# Fitting a minibinder to a PilZ domain

How do you hold on to a surface that is partly greasy and partly polar? On this PilZ domain-containing protein from Novosphingobium, leucine, valine and proline share a patch with a glutamate, a histidine and a tyrosine. A binder has to cover the hydrocarbon without stranding polar groups away from water.

The target: MNRPFLQRRSRRQPVSLAAQCRTANGLRDQGEISDITAEGCCLRVTGLFFRVGMRLVIRPQGLEGLTGIVRWVSGNCAGVEFDCPLYTPVVDHLVRLHATFTPEWRAVG

The starting binder, an 88-residue minibinder: QGFDMETFDAEALYRKGGPLAVVNVLGRGFKYMAKKGPKALKKHLKFAKRVKKRAAKKMSPKDRKFFLEAMSKMIKEIEEEIAEMEAQ

Predicted complex (target, then binder):
């Protein structure tokens, strides 16, 4: 297998998007969204402790508050599924504005 | 949960989340109205055109440029969807 679609490292592009988050019991933290799709995001925080099933309100910089539920946890990172999907061109725009470009090589295409 | 033109407030959305919040809510309205059929989607098209014109006037120049471009693309998508629905 020479250079097929496996040369792509991810179907989602990394982003660095500031976000506020708040738990159902009112705890708040500043965080960072590290990837995003219409259906959800990966959220990193410094002060909150996440659990699967926890409900959050996430406010990315430049958007309204988005409600969702924690689907997985890995350290200080959580995968959050949004209750209502985002409009896809909004996601595309956020990715374009906040994409993190790695210096590593990318797949030839 | 759907979309309600009578409670839509572009100025409030813009103050809270900038032009992107306005586009996001209108885009969700588009998808909702498309599920209801071409007549509902045509109503949304007229509404989106009205919001594009009125809301842009109250935005900063940078936000206005982004907003007008995003709304033009959405309107084109809505028109294409209506055409596809009516061709079937």
């Amino acid at each position: 297998m020479n250079r097929p679609f496996l040369q792509r490292r991810s179907r989602r592009q990394p982003v660095s998007l500031a976000a506020q988050c708040r738990t159902a019991n009112g705890l708040r933290d500043q965080g960072e969204i590290s990837d995003i799709t219409a259906e959800g995001c990966c959220l990193r925080v410094t002060g909150l402790f996440f659990r699967v099933g926890m409900r959050l309100v996430i406010r990315p910089q430049g958007l309204e508050g988005l409600t969702g539920i924690v689907r997985w946890v890995s350290g200080n990172c959580a995968g959050v599924e949004f209750d209502c999907p985002l409009y896809t061109p909004v996601v595309d725009h956020l990715v374009r504005l906040h994409a993190t470009f790695t210096p590593e090589w990318r797949a030839v295409g | 949960q759907g979309f309600d033109m009578e409670t839509f407030d572009a100025e409030a959305l813009y103050r809270k989340g900038g032009p992107l919040a306005v586009v996001n809510v209108l885009g969700r309205g588009f998808k909702y109205m498309a599920k209801k059929g071409p007549k509902a989607l045509k109503k949304h098209l007229k509404f989106a055109k009205r919001v594009k014109k009125r809301a842009a006037k109250k935005m900063s120049p940078k936000d206005r440029k982004f907003f007008l471009e995003a709304m033009s693309k959405m309107i084109k998508e809505i028109e294409e969807e209506i055409a596809e629905m009516e061709a079937q």

Every structure and binding effect here, however plausible, is computed rather than measured.

The binder starts with its second and fourth helices against the target. Each mutant is built on the current lead, initially this starting design, and compared with it. Edits always refer to the binder.

## L20Q+E77K

Is predicted binding diminished in L20Q+E77K? Yes, greatly, and no reliable bound structure emerges. L20, in helix 2, normally rests against target L63, V90, H93 and L94, while E77, in helix 4, hydrogen-bonds to target Y87. A polar amide in a greasy spot or the reversed charge could be responsible. The starting design stays.

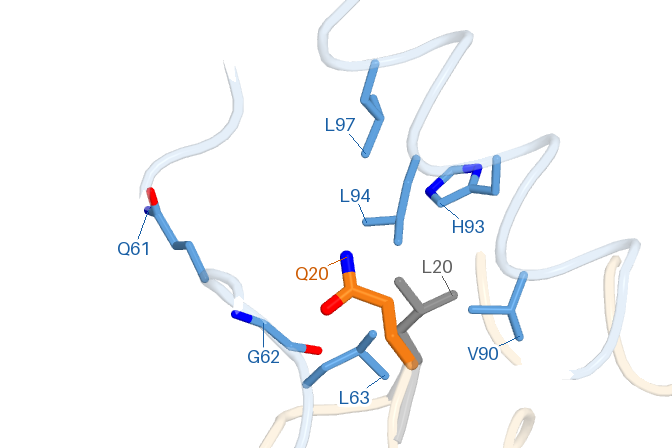
L20Q overlaid on the earlier pose near target L63, V90, H93 and L94, with the old side chain gray, the new one orange and target residues blue. Here and below, any dashes link polar atoms that lie close in one sampled model; the text counts only contacts that most of the models share.

## G17P+K65E

How does modelled binding shift, if at all, with G17P+K65E? It shifts upward, and this mutant becomes the current lead. Loop residue G17 only grazes target G62 and L63, and neither P17 nor position 65 holds a lasting contact. The binder repositions, with R28 reaching target L86 and N24 leaving target L63. Proline may stiffen the loop, but this pair cannot settle which edit helps.

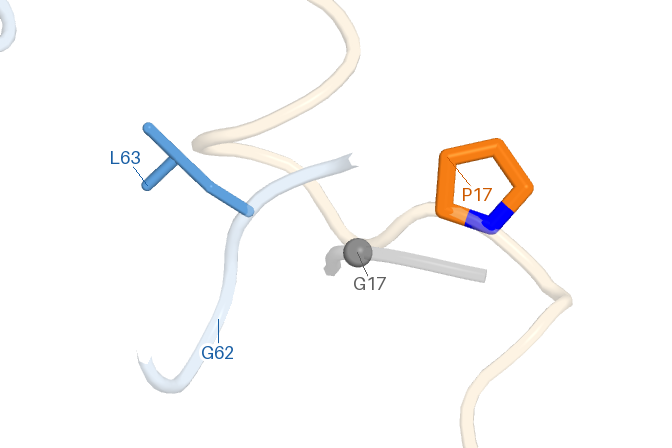
G17P beside target G62 and L63.

## E11D+N24Q

True or false: E11D+N24Q makes a weaker predicted binder. True, and both edits are dropped. Position 11 lies away from the interface. N24, in helix 2, hydrogen-bonds to target E64 and the backbone of target Y87. Glutamine keeps the backbone bond and touches target L86, but loses the E64 bond as the pose moves. Its extra carbon probably spoils the spacing.

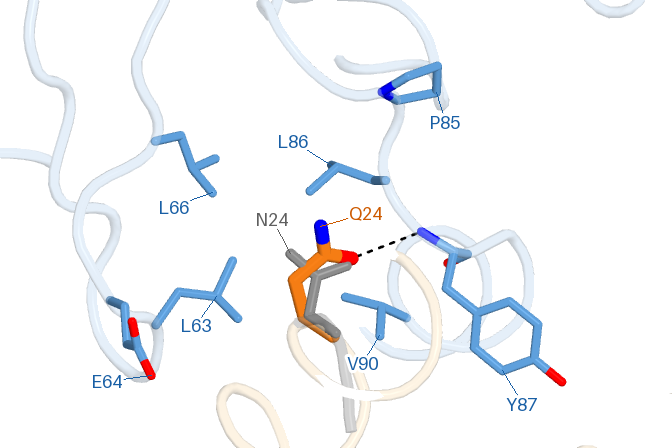
N24Q among target E64, L86, Y87 and V90.

## H44F

If H44F goes in, is the modelled complex more or less stable? Much more stable, making this the current lead. Neither side chain at this helix 3 position has a steady target contact. The pose shifts: P17 settles against target G62 and L63, while R28 leaves target L86 and K31 leaves target Y87. Phenylalanine may improve the binder's internal packing, though the contacts cannot establish that.

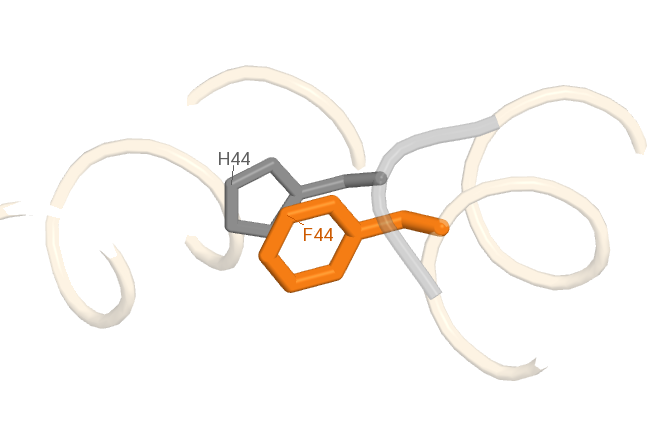
H44F, with no target residue close enough to draw.

## A21V+R28N

Is A21V+R28N expected to increase affinity? No, a large decrease is expected, so the lead stands. In helix 2, valine extends A21's contact with target L63 to target E64, while asparagine gives up R28's salt bridge to E64 and merely brushes target P85. N24 and V25 lose E64 too. Stripping this glutamate of its partners likely outweighs a new salt bridge from binder E69 to target R96.

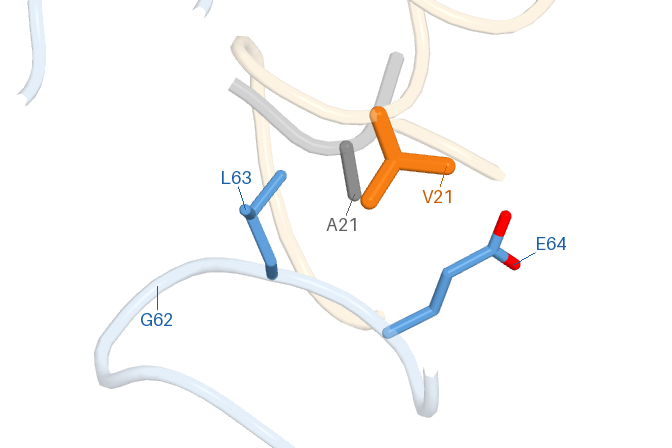
A21V near target G62, L63 and E64.

## V25Y+K62E

Is computed binding diminished in V25Y+K62E? No, it is about the same, and neither edit is kept. Tyrosine leans on target E64 as valine does, although A21 loses touch with target L63. Binder position 62 stays clear of the target. Position 25 seems to have room for a ring without profiting from it.

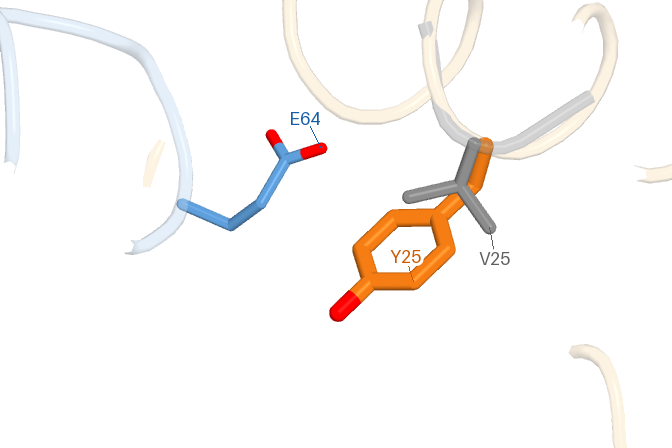
V25Y next to target E64.

## V23T

Which way does V23T move predicted binding? It hardly moves, so V23 stays. Threonine has nearly valine's shape and meets the same target residues, Y87 and V90. Shape may matter more here than a purely hydrocarbon surface.

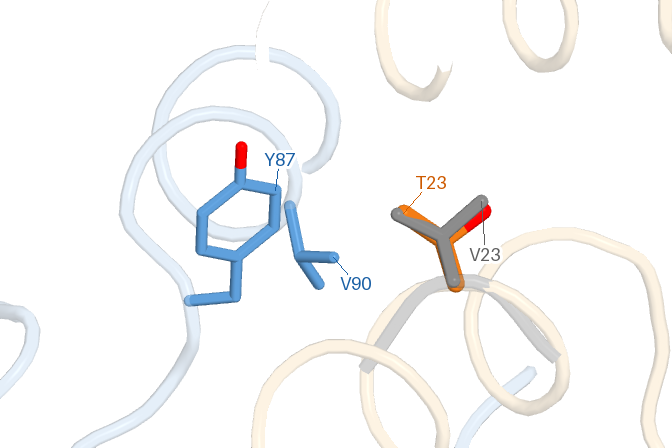
V23T against target Y87 and V90.

## P19V+L20A

True or false: P19V+L20A weakens predicted binding. False, it strengthens it, and this becomes the current lead. Alanine gives up L20's contacts with target V90, H93 and L94 and sits against target L63. V19 skims target H93, which P19 does not steadily reach, and F66 gains target P89. A smaller residue may let the helices seat better, or removing proline may adjust the start of helix 2. The two effects cannot be separated.

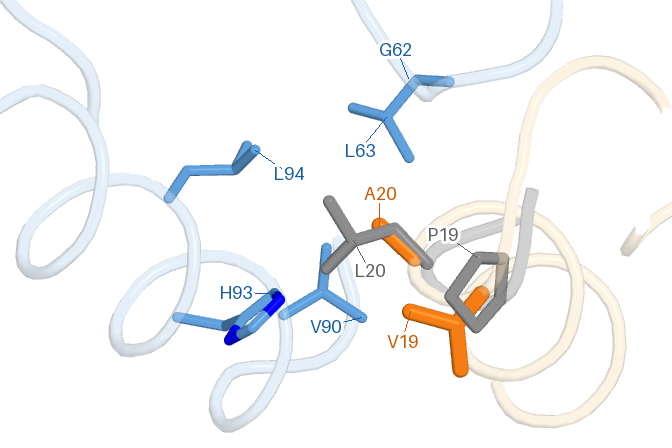
P19V and L20A near target L63, V90, H93 and L94.

## A70M+M74F

Would A70M+M74F make the modelled complex more or less stable? Far less stable, and the lead is unchanged. In helix 4, M70 presses on target P89, which alanine only grazes. F74 still touches target Y87 but lacks M74's backbone hydrogen bond to it. Both F66 and K73 lose target P89, suggesting that the added bulk disturbs how this helix lies.

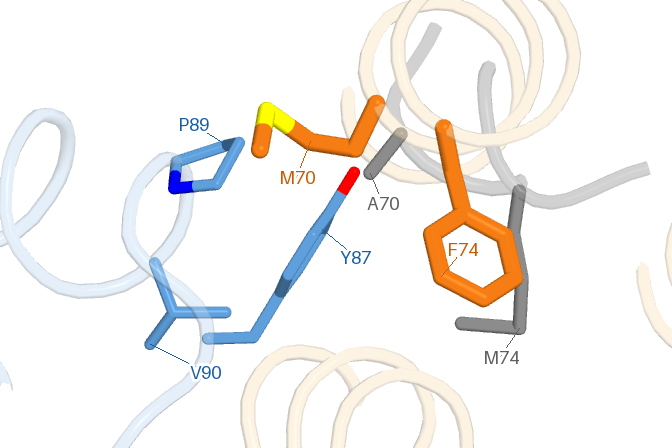
A70M and M74F by target Y87, P89 and V90.

## F66L

Should we expect higher affinity from F66L? No, much lower, so phenylalanine stays. Its ring spans target P89 and H93 from helix 4, whereas leucine reaches only H93. V25 also loses target E64. A broad, flat face seems to suit these two rings better than a smaller branched chain does.

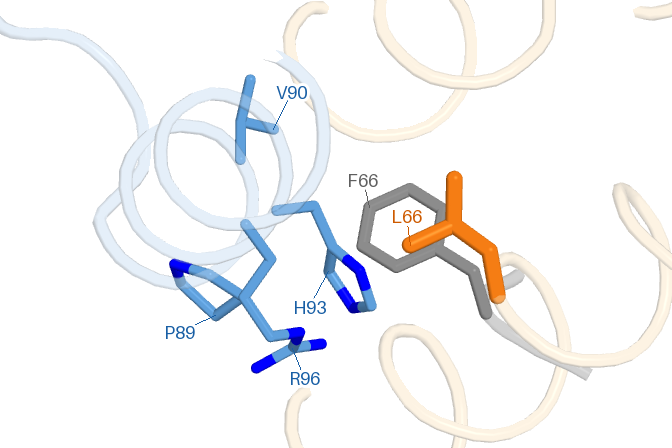
F66L facing target P89, V90, H93 and R96.

## P17G

Does P17G diminish predicted binding? Yes, sharply, and proline is retained. Glycine trades P17's packing on target G62 and L63 for a backbone hydrogen bond with L63, and M74 loses its backbone bond to target Y87. This lone reversal shows that proline matters in the current lead, probably by supplying both a contact surface and a stiff loop.

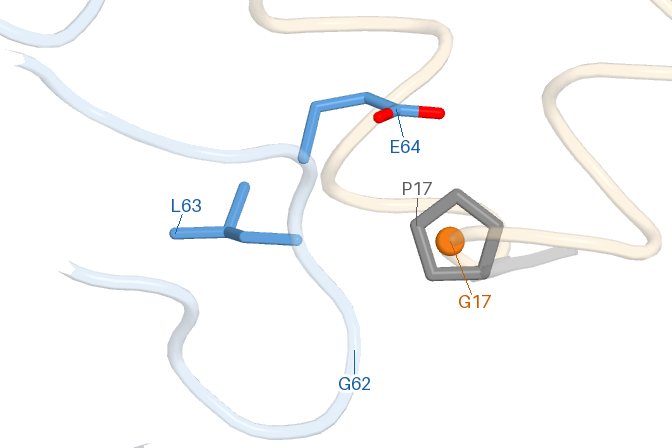
P17G beside target G62, L63 and E64.

## G27A

What shift in modelled binding comes with G27A? Essentially none, and the edit is left behind. The new methyl group in helix 2 turns a glancing touch on target Y87 into proper packing. The extra contact is tolerated but brings no evident benefit.

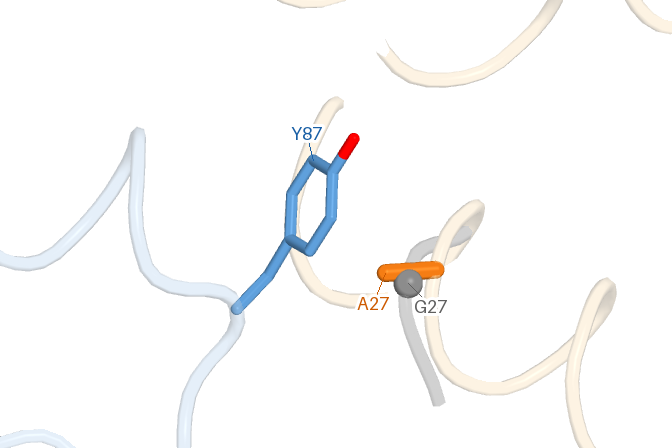
G27A next to target Y87.

## P17V+E77Y

True or false: P17V+E77Y lowers predicted affinity. True, so the lead holds. Valine keeps proline's contacts with target G62 and L63 but cannot lock the backbone in the same way. Y77 touches target Y87 without E77's hydrogen bond. A70 gains a backbone bond to that tyrosine, while K73 loses target P89. Either a looser loop or the missing glutamate could explain the decline.

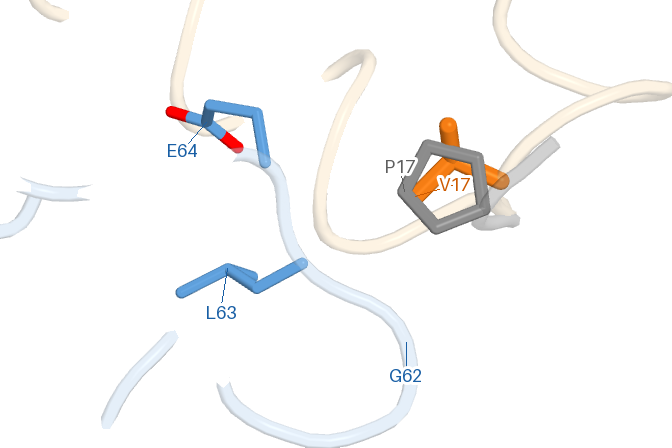
P17V near target G62, L63 and E64.

## P17Q+N24D

With P17Q+N24D, is the computed complex more or less stable? Much less stable, and both edits are discarded. Q17 leaves target G62 and L63 for target E64. D24 keeps the bond to target Y87's backbone and the contact with V90, but loses E64 and L86. V25 and R28 also let go of E64. Repulsion between the two acids is a plausible cause, though losing proline may be costly by itself.

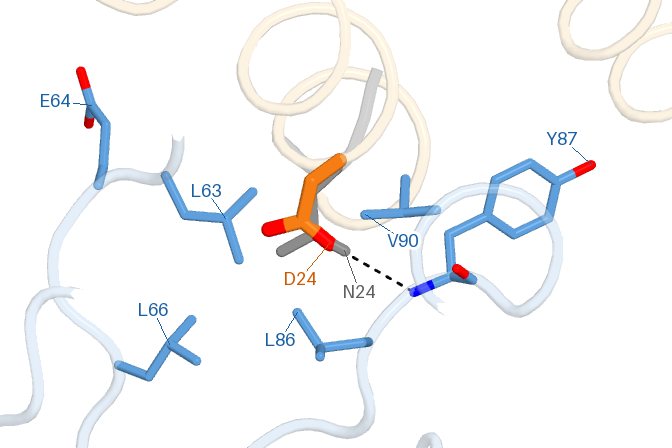
N24D among target E64, L86, Y87 and V90.

## F66H+M74R

Is a gain in affinity expected from F66H+M74R? No, a steep loss is expected, with no dependable pose, and the lead remains. F66 normally covers target P89 and H93, and M74 lies against target Y87. A smaller polar ring and a charged side chain probably suit these surfaces poorly, but there are no trustworthy new contacts to check.

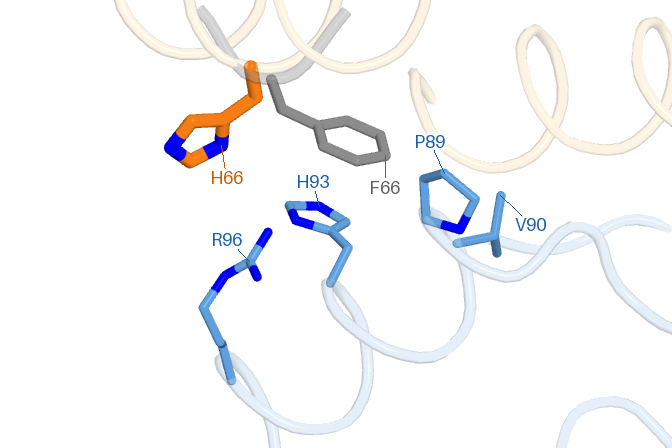
F66H overlaid on the earlier pose near target P89, V90, H93 and R96.

## R28S+A70V

Is predicted binding reduced in R28S+A70V? Yes, and neither edit is adopted. Serine loses R28's salt bridge to target E64 and its contact with target C84. V70 packs more fully than alanine against target Y87 and P89, yet F66 loses P89 and M74 loses its backbone bond to Y87. The missing charge and crowding at position 70 may both contribute.

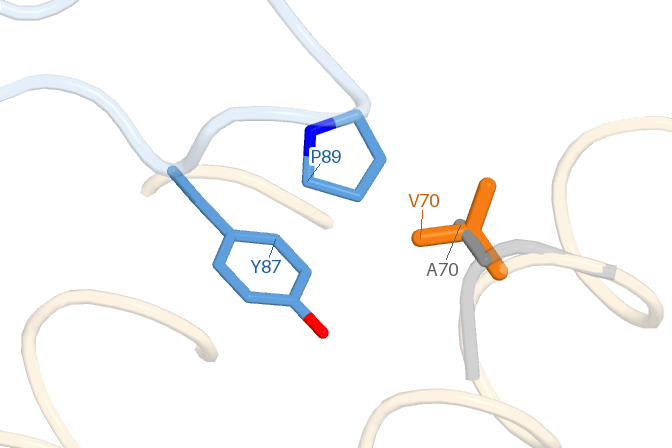
A70V against target Y87 and P89.

## What this target wants

The best design carries G17P+P19V+L20A+H44F+K65E. Its modelled interface is confident, and its predicted binding is far better than the starting design's.

Its sequence: QGFDMETFDAEALYRKPGVAAVVNVLGRGFKYMAKKGPKALKKFLKFAKRVKKRAAKKMSPKDREFFLEAMSKMIKEIEEEIAEMEAQ

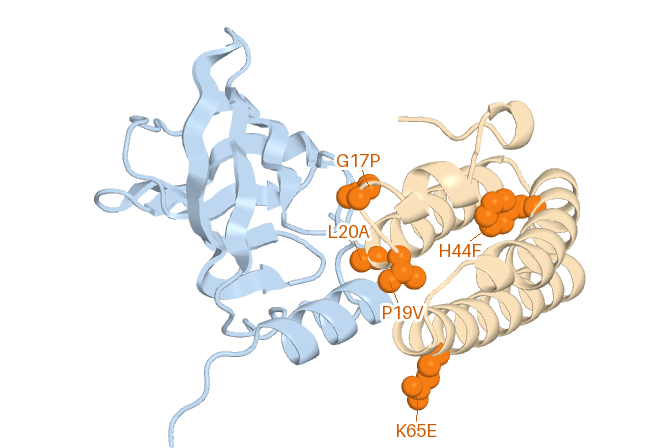
The final complex, with the target pale blue, the binder pale orange and side chains that differ from the start as orange spheres.

Along the target's G62 to E64 loop, the predictions favor a rigid proline at binder position 17 and small residues at 20 and 21, with A20 tested only alongside V19. Target E64 is best served by a short, neutral amide at 24, which also bonds to target Y87's backbone, and by arginine's long, positive side chain at 28.

Around target Y87, P89 and H93, the predictions favor phenylalanine at binder position 66, a small residue at 70, flexible methionine at 74 and a hydrogen-bonding glutamate at 77, with K73 resting on P89. Away from the interface, phenylalanine is preferred to histidine at 44. Positions 23, 25 and 27 tolerate the replacements tried.

The clearest things to avoid are glycine at 17 and leucine at 66, each tested alone. Paired edits also argue against an acid at 24, losing the charge at 28, and added bulk or charge at 70 and 74.